Researcher: The target is the EutP/PduV family microcompartment system protein from Enterococcaceae.

Target sequence: MKRVILIGETGSGKTTLMQLLNEWEIKYHKTQQVYFTDNVIDTPGEFLENRFYYNALVSSAVGADCIALVQSITNRQNYFPPCFSSRFTKPMIGIITKTDLNYDQADLDLAEKRLRLAGAKKVFSLSTVNQEGVSALKNFLLTKDF

Starting minibinder sequence: SRLDAIKKEIRDSFDELIANGGDEDDYLDFAKYYADKYANESGSIIAGIVKLQMELQDEFLEVEANQ

Modeller: All structures and outcomes here are computed predictions, and none has been confirmed by experiment.

Researcher: What happens when the first step changes the binder's alanine 31 to arginine, in helix 2?

Modeller: It is predicted to be damaging, so the start remains the working design. Ala31 rests against target Pro82, whereas Arg31 cannot be placed reliably. A long, charged side chain probably fits poorly where a methyl group meets the proline ring.

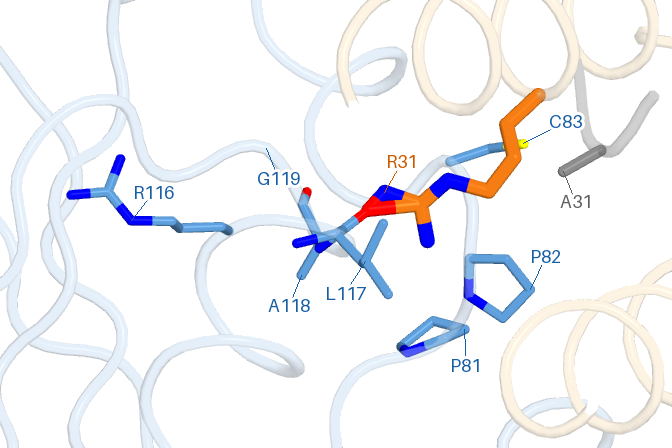
Binder alanine 31 to arginine, with the old side chain gray, the new one orange, and target residues including Pro82, Cys83 and Leu117 blue. The close-ups each come from a single predicted structure, whose polar contacts are dashed; the text goes by what most predictions agree on, which may be fewer bonds.

Researcher: And alanine 35 to glutamine, a turn further along?

Modeller: This replacement is predicted to be advantageous and enters the working design. Ala35 has no consistent partner, but Gln35 hydrogen bonds to the backbone of target Pro82. The amide's longer reach seems to outweigh the loss of a hydrogen bond between binder Gln57 and target Asn78.

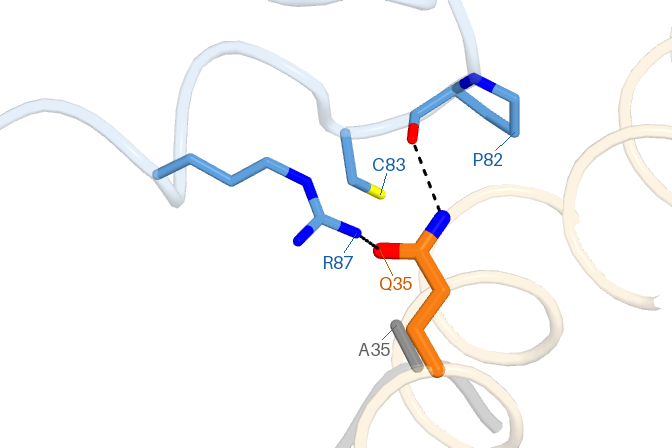
Binder alanine 35 to glutamine, beside target Pro82, Cys83 and Arg87.

Researcher: What about leucine 28 to proline, also in helix 2?

Modeller: The prediction is that it is damaging, and leucine stays. Leu28 lies against target Cys83 and Leu117, while proline keeps only Leu117. Proline also lacks the backbone hydrogen that a helix uses for bonding, so it may distort helix 2.

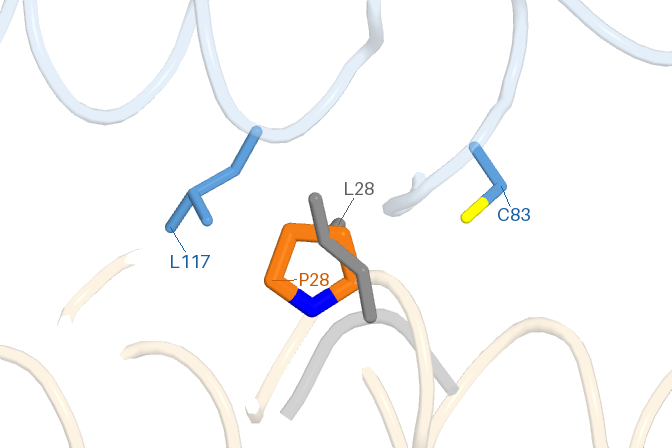
Binder leucine 28 to proline, with target Cys83 and Leu117.

Researcher: How does alanine 47 to serine fare, in helix 3?

Modeller: It is predicted to be tolerated, with no real change, so Ala47 is retained. Either residue sits against target Glu49, and the added hydroxyl finds no steady hydrogen bond to the target.

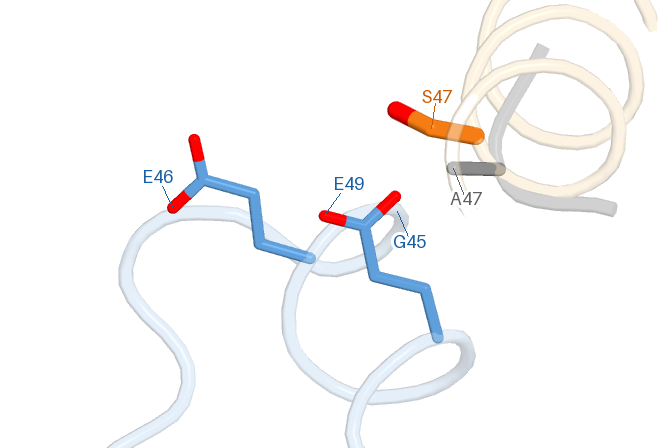
Binder alanine 47 to serine, near target Gly45, Glu46 and Glu49.

Researcher: What follows from aspartate 58 to alanine, further down that helix?

Modeller: A damaging effect is predicted, and the replacement is dropped. Asp58 forms a salt bridge with target Arg114, while alanine makes no lasting contact. Elsewhere, binder Gln35 switches from target Pro82 to Ser86, binder Gln57 regains target Asn78, and binder Met54 loses target Phe80. The missing charge pair is the likeliest cause.

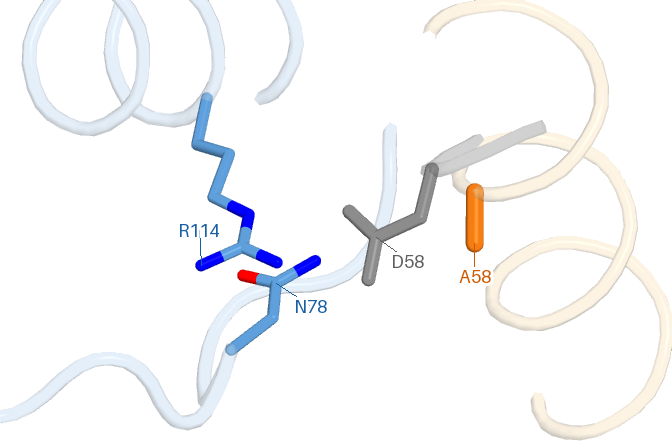
Binder aspartate 58 to alanine, with target Asn78 and Arg114.

Researcher: And lysine 32 to methionine, back in helix 2?

Modeller: That is predicted to be tolerated but neutral, so it is not carried forward. Lys32 only grazes target Cys83 and Ser86. Methionine settles against Cys83, but binder Gln53 loses contact with target Pro82, and these changes may cancel.

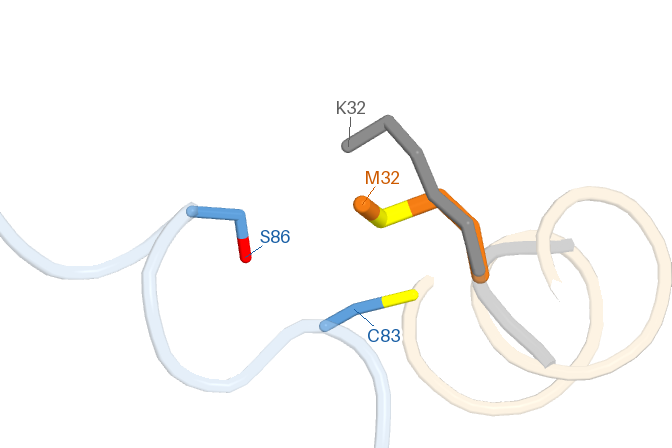
Binder lysine 32 to methionine, beside target Cys83 and Ser86.

Researcher: What does valine 50 to lysine do in helix 3?

Modeller: It is predicted to be severely damaging, and the working design keeps valine. Val50 nestles against target Pro81, while lysine leaves the binding arrangement uncertain. Its length, or its positive charge near target Arg87, could be responsible.

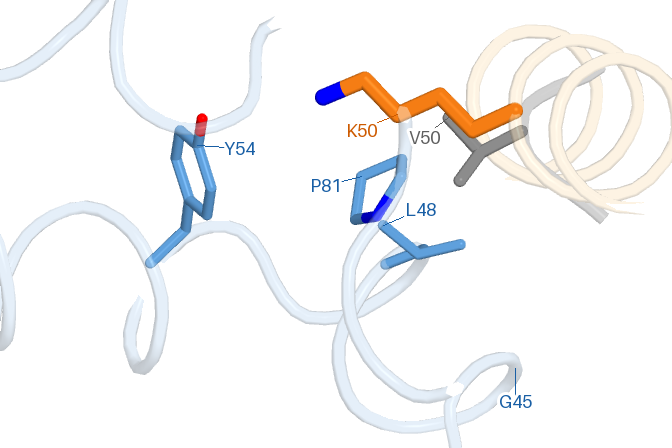
Binder valine 50 to lysine, among target Gly45, Leu48, Tyr54 and Pro81.

Researcher: How about glutamate 41 to tyrosine, in a binder loop?

Modeller: Tyrosine is predicted to be tolerated, making little difference, and Glu41 stays. Neither residue engages the target steadily, so the aromatic ring apparently has nothing to lean on.

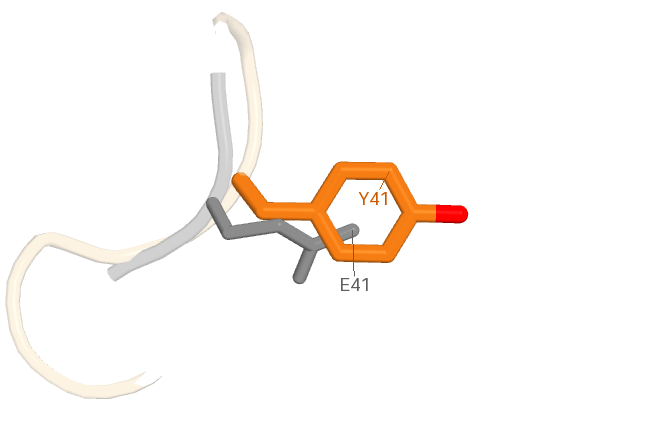
Binder glutamate 41 to tyrosine, with no target residue close enough to draw.

Researcher: What if the step is aspartate 58 to asparagine?

Modeller: That is predicted to be damaging, so aspartate remains. The salt bridge to target Arg114 becomes a hydrogen bond, and binder Gln53 and Met54 lose target Pro82 and Phe80, respectively. Since both alanine and this similarly sized amide fall short, the negative charge itself appears to matter.

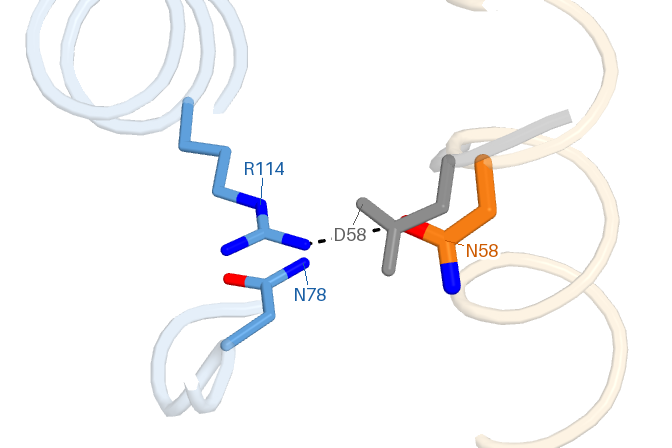
Binder aspartate 58 to asparagine, with target Asn78 and Arg114.

Researcher: And valine 50 to aspartate?

Modeller: Aspartate is predicted to be advantageous and joins the working design. It keeps valine's contact with target Pro81 and adds a salt bridge to Arg87. Binder Gln35 trades its bond to target Pro82 for hydrogen bonds to the Cys83 backbone and Ser86, and lies against Arg87, while binder Leu28 loses target Cys83. The gain may come from the charge pair, this rearrangement, or both.

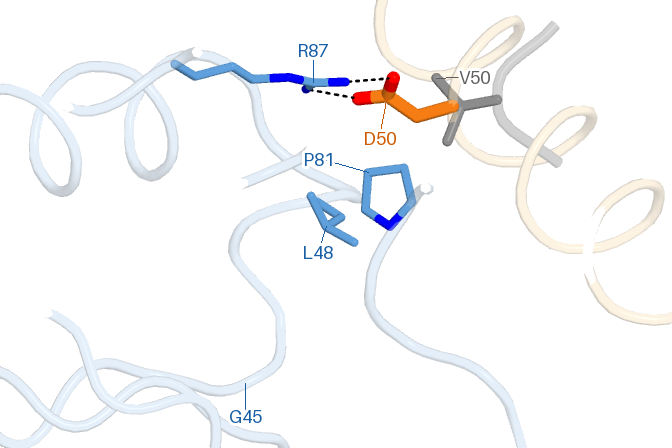
Binder valine 50 to aspartate, near target Leu48, Pro81 and Arg87.

Researcher: What about methionine 54 to asparagine, a turn along helix 3?

Modeller: This step is predicted to be damaging, and methionine is kept. Met54 spreads across target Leu48, Asn78, Tyr79, Phe80 and Pro81, with a backbone hydrogen bond to Asn78. Asparagine engages only Asn78, touching it and bonding to its backbone. The short, polar side chain probably cannot cover this largely nonpolar patch.

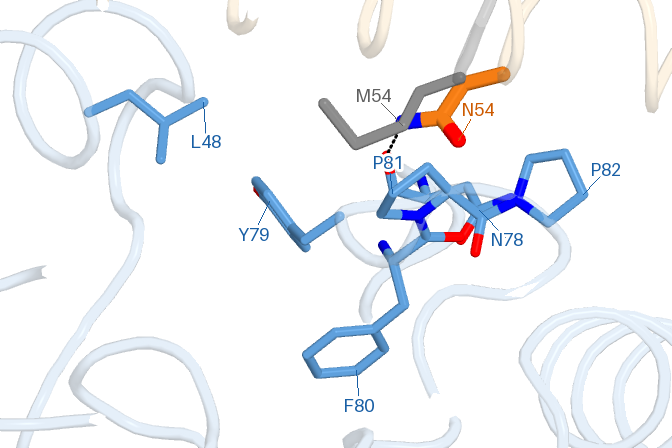
Binder methionine 54 to asparagine, with target Leu48, Asn78, Tyr79, Phe80 and Pro81.

Researcher: What comes of making two replacements in helix 3, aspartate 50 to threonine and glutamine 57 to serine?

Modeller: Together they are predicted to be advantageous, and both are carried forward. Thr50 gives up the salt bridge but touches target Leu48 as well as Pro81. In the preceding working design, Gln57 hydrogen bonds to target Asn78 and rests on Leu117, whereas Ser57 only brushes them and Pro82.

Helix 2 also changes partners: binder Tyr27 gains target Leu117, and binder Leu28 regains target Cys83. Binder Gln35 returns to the target's Pro82 backbone, leaving Cys83, Ser86 and Arg87. This step alone cannot assign credit to either replacement.

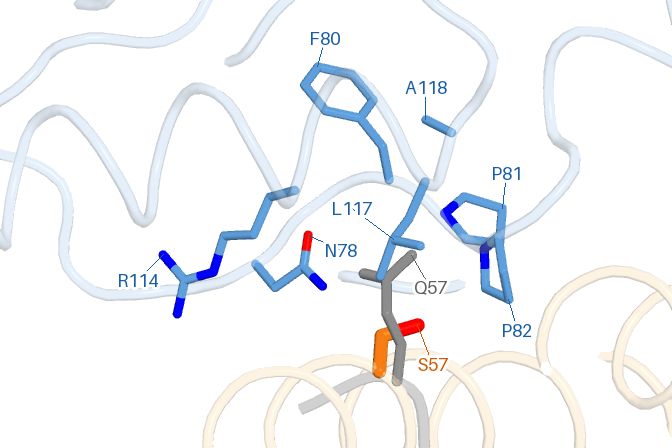
Binder glutamine 57 to serine, near target Asn78, Pro82, Arg114 and Leu117.

Researcher: And threonine 50 to aspartate, with Ser57 in place?

Modeller: It is predicted to be tolerated, with no clear difference, so Thr50 stays. Aspartate keeps target Pro81 and exchanges Leu48 for a hydrogen bond to target Tyr54 and a salt bridge with Arg87. Binder Gln35 moves from target Pro82 to Ser86 and Arg87, binder Leu28 loses target Cys83, and binder Met54 settles against target Asn78. Since the two residues fare alike here, the previous gain probably comes from Ser57, whose small size may let its neighbors fit better.

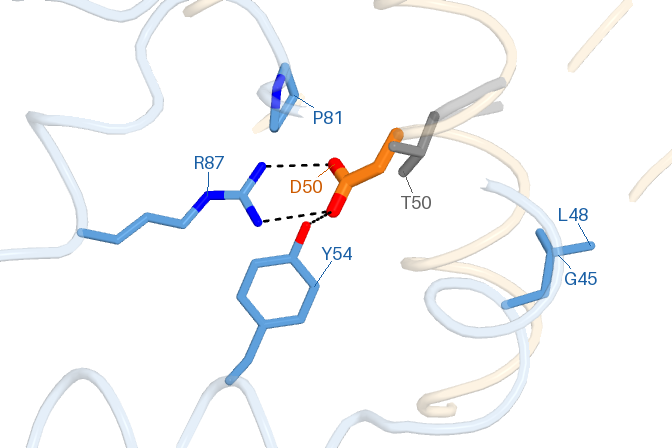
Binder threonine 50 to aspartate, among target Leu48, Tyr54, Pro81 and Arg87.

Researcher: How does glycine 43 to aspartate fare, early in helix 3?

Modeller: The predicted effect is damaging, and glycine remains. Gly43 skims target Glu49, while aspartate forms a salt bridge with target Arg51. However, binder Met54 loses its backbone hydrogen bond to target Asn78, and binder Gln35 shifts from target Pro82 to Ser86. Those changes, or the loss of glycine's backbone freedom, may outweigh the new pairing.

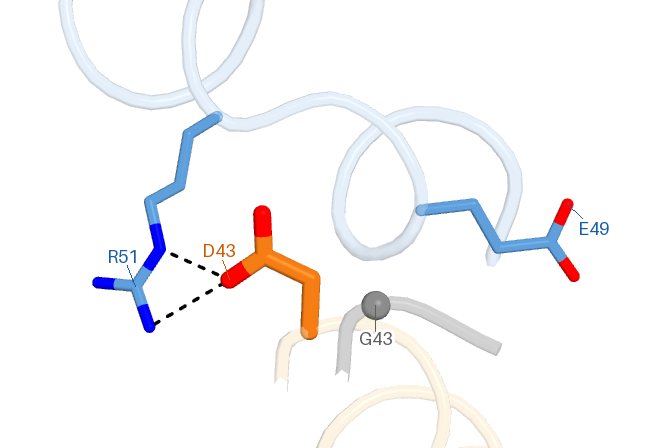
Binder glycine 43 to aspartate, with target Glu49 and Arg51.

Researcher: What about glutamate 24 to leucine together with leucine 28 to valine, in helix 2?

Modeller: The pair is predicted to be severely damaging, and neither is kept. Position 24 touches target Leu117 either way, but Val28 loses Leu117 and retains only Cys83. Binder Met54 swaps its backbone bond to target Asn78 for simple contact, and binder Leu61 loses target Arg114, although binder Glu64 gains a salt bridge with target Lys113. Valine's shorter reach could contribute, but the two replacements cannot be separated.

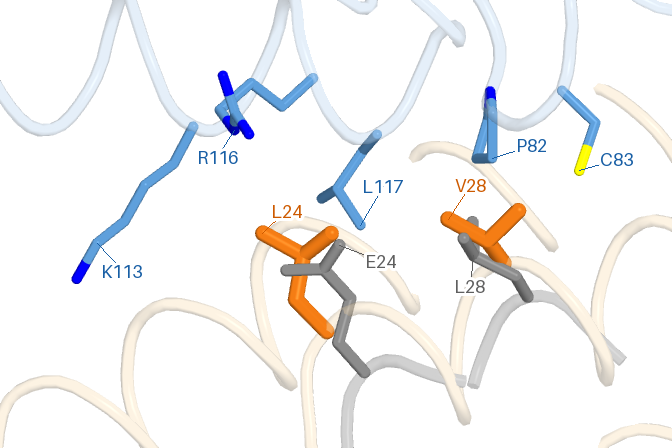
Binder glutamate 24 to leucine and leucine 28 to valine, near target Cys83, Lys113, Arg116 and Leu117.

Researcher: And glutamine 53 to valine, in helix 3?

Modeller: Valine is predicted to be damaging, so Gln53 stays. Both residues lie against target Pro82. Binder Gln35 gains a hydrogen bond to target Arg87, and binder Met54 again trades its backbone bond to target Asn78 for simple contact. These contacts do not clearly explain the decline.

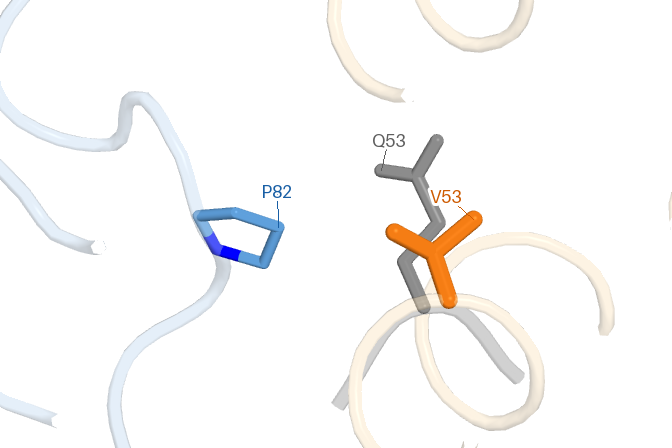
Binder glutamine 53 to valine, beside target Pro82.

Researcher: Which design comes out best overall?

Modeller: The one with alanine 35 to glutamine, valine 50 to threonine and glutamine 57 to serine. It is predicted to be far better than the start, with a confidently modelled interface.

Final sequence: SRLDAIKKEIRDSFDELIANGGDEDDYLDFAKYYQDKYANESGSIIAGITKLQMELSDEFLEVEANQ

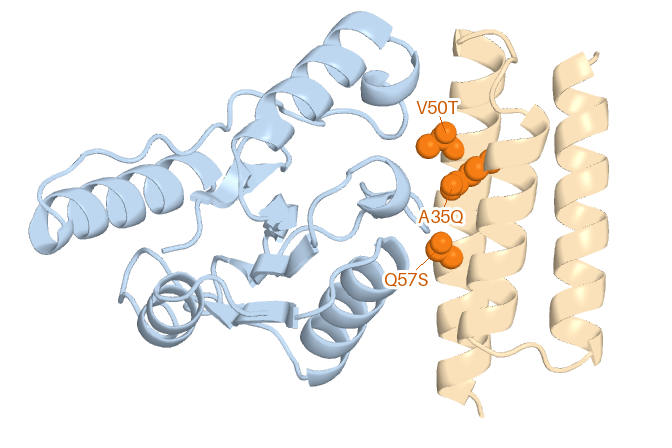
The whole final complex, with the target pale blue, the binder pale orange, and side chains that differ from the start as orange spheres.

Researcher: What does this target want from a binder?

Modeller: The predictions favor two helices covering the target's loop from Asn78 to Cys83 and its nearby Leu117. From binder helix 2, aromatic Tyr27, long nonpolar Leu28 and small Ala31 cover target Pro82, Cys83 and Leu117, while the amide of binder Gln35 reaches the loop's backbone.

On helix 3, they favor a long nonpolar residue at 54, a negative charge at 58 facing target Arg114, and probably a small residue at 57. Position 50 suits compact threonine or aspartate, and glutamine is preferred to valine at 53. Binder positions 32, 41 and 47 show some latitude.

They disfavor long, positive side chains at 31 and 50, proline at 28, Leu24 combined with Val28, and aspartate at 43, where an extra salt bridge still leaves the design worse off.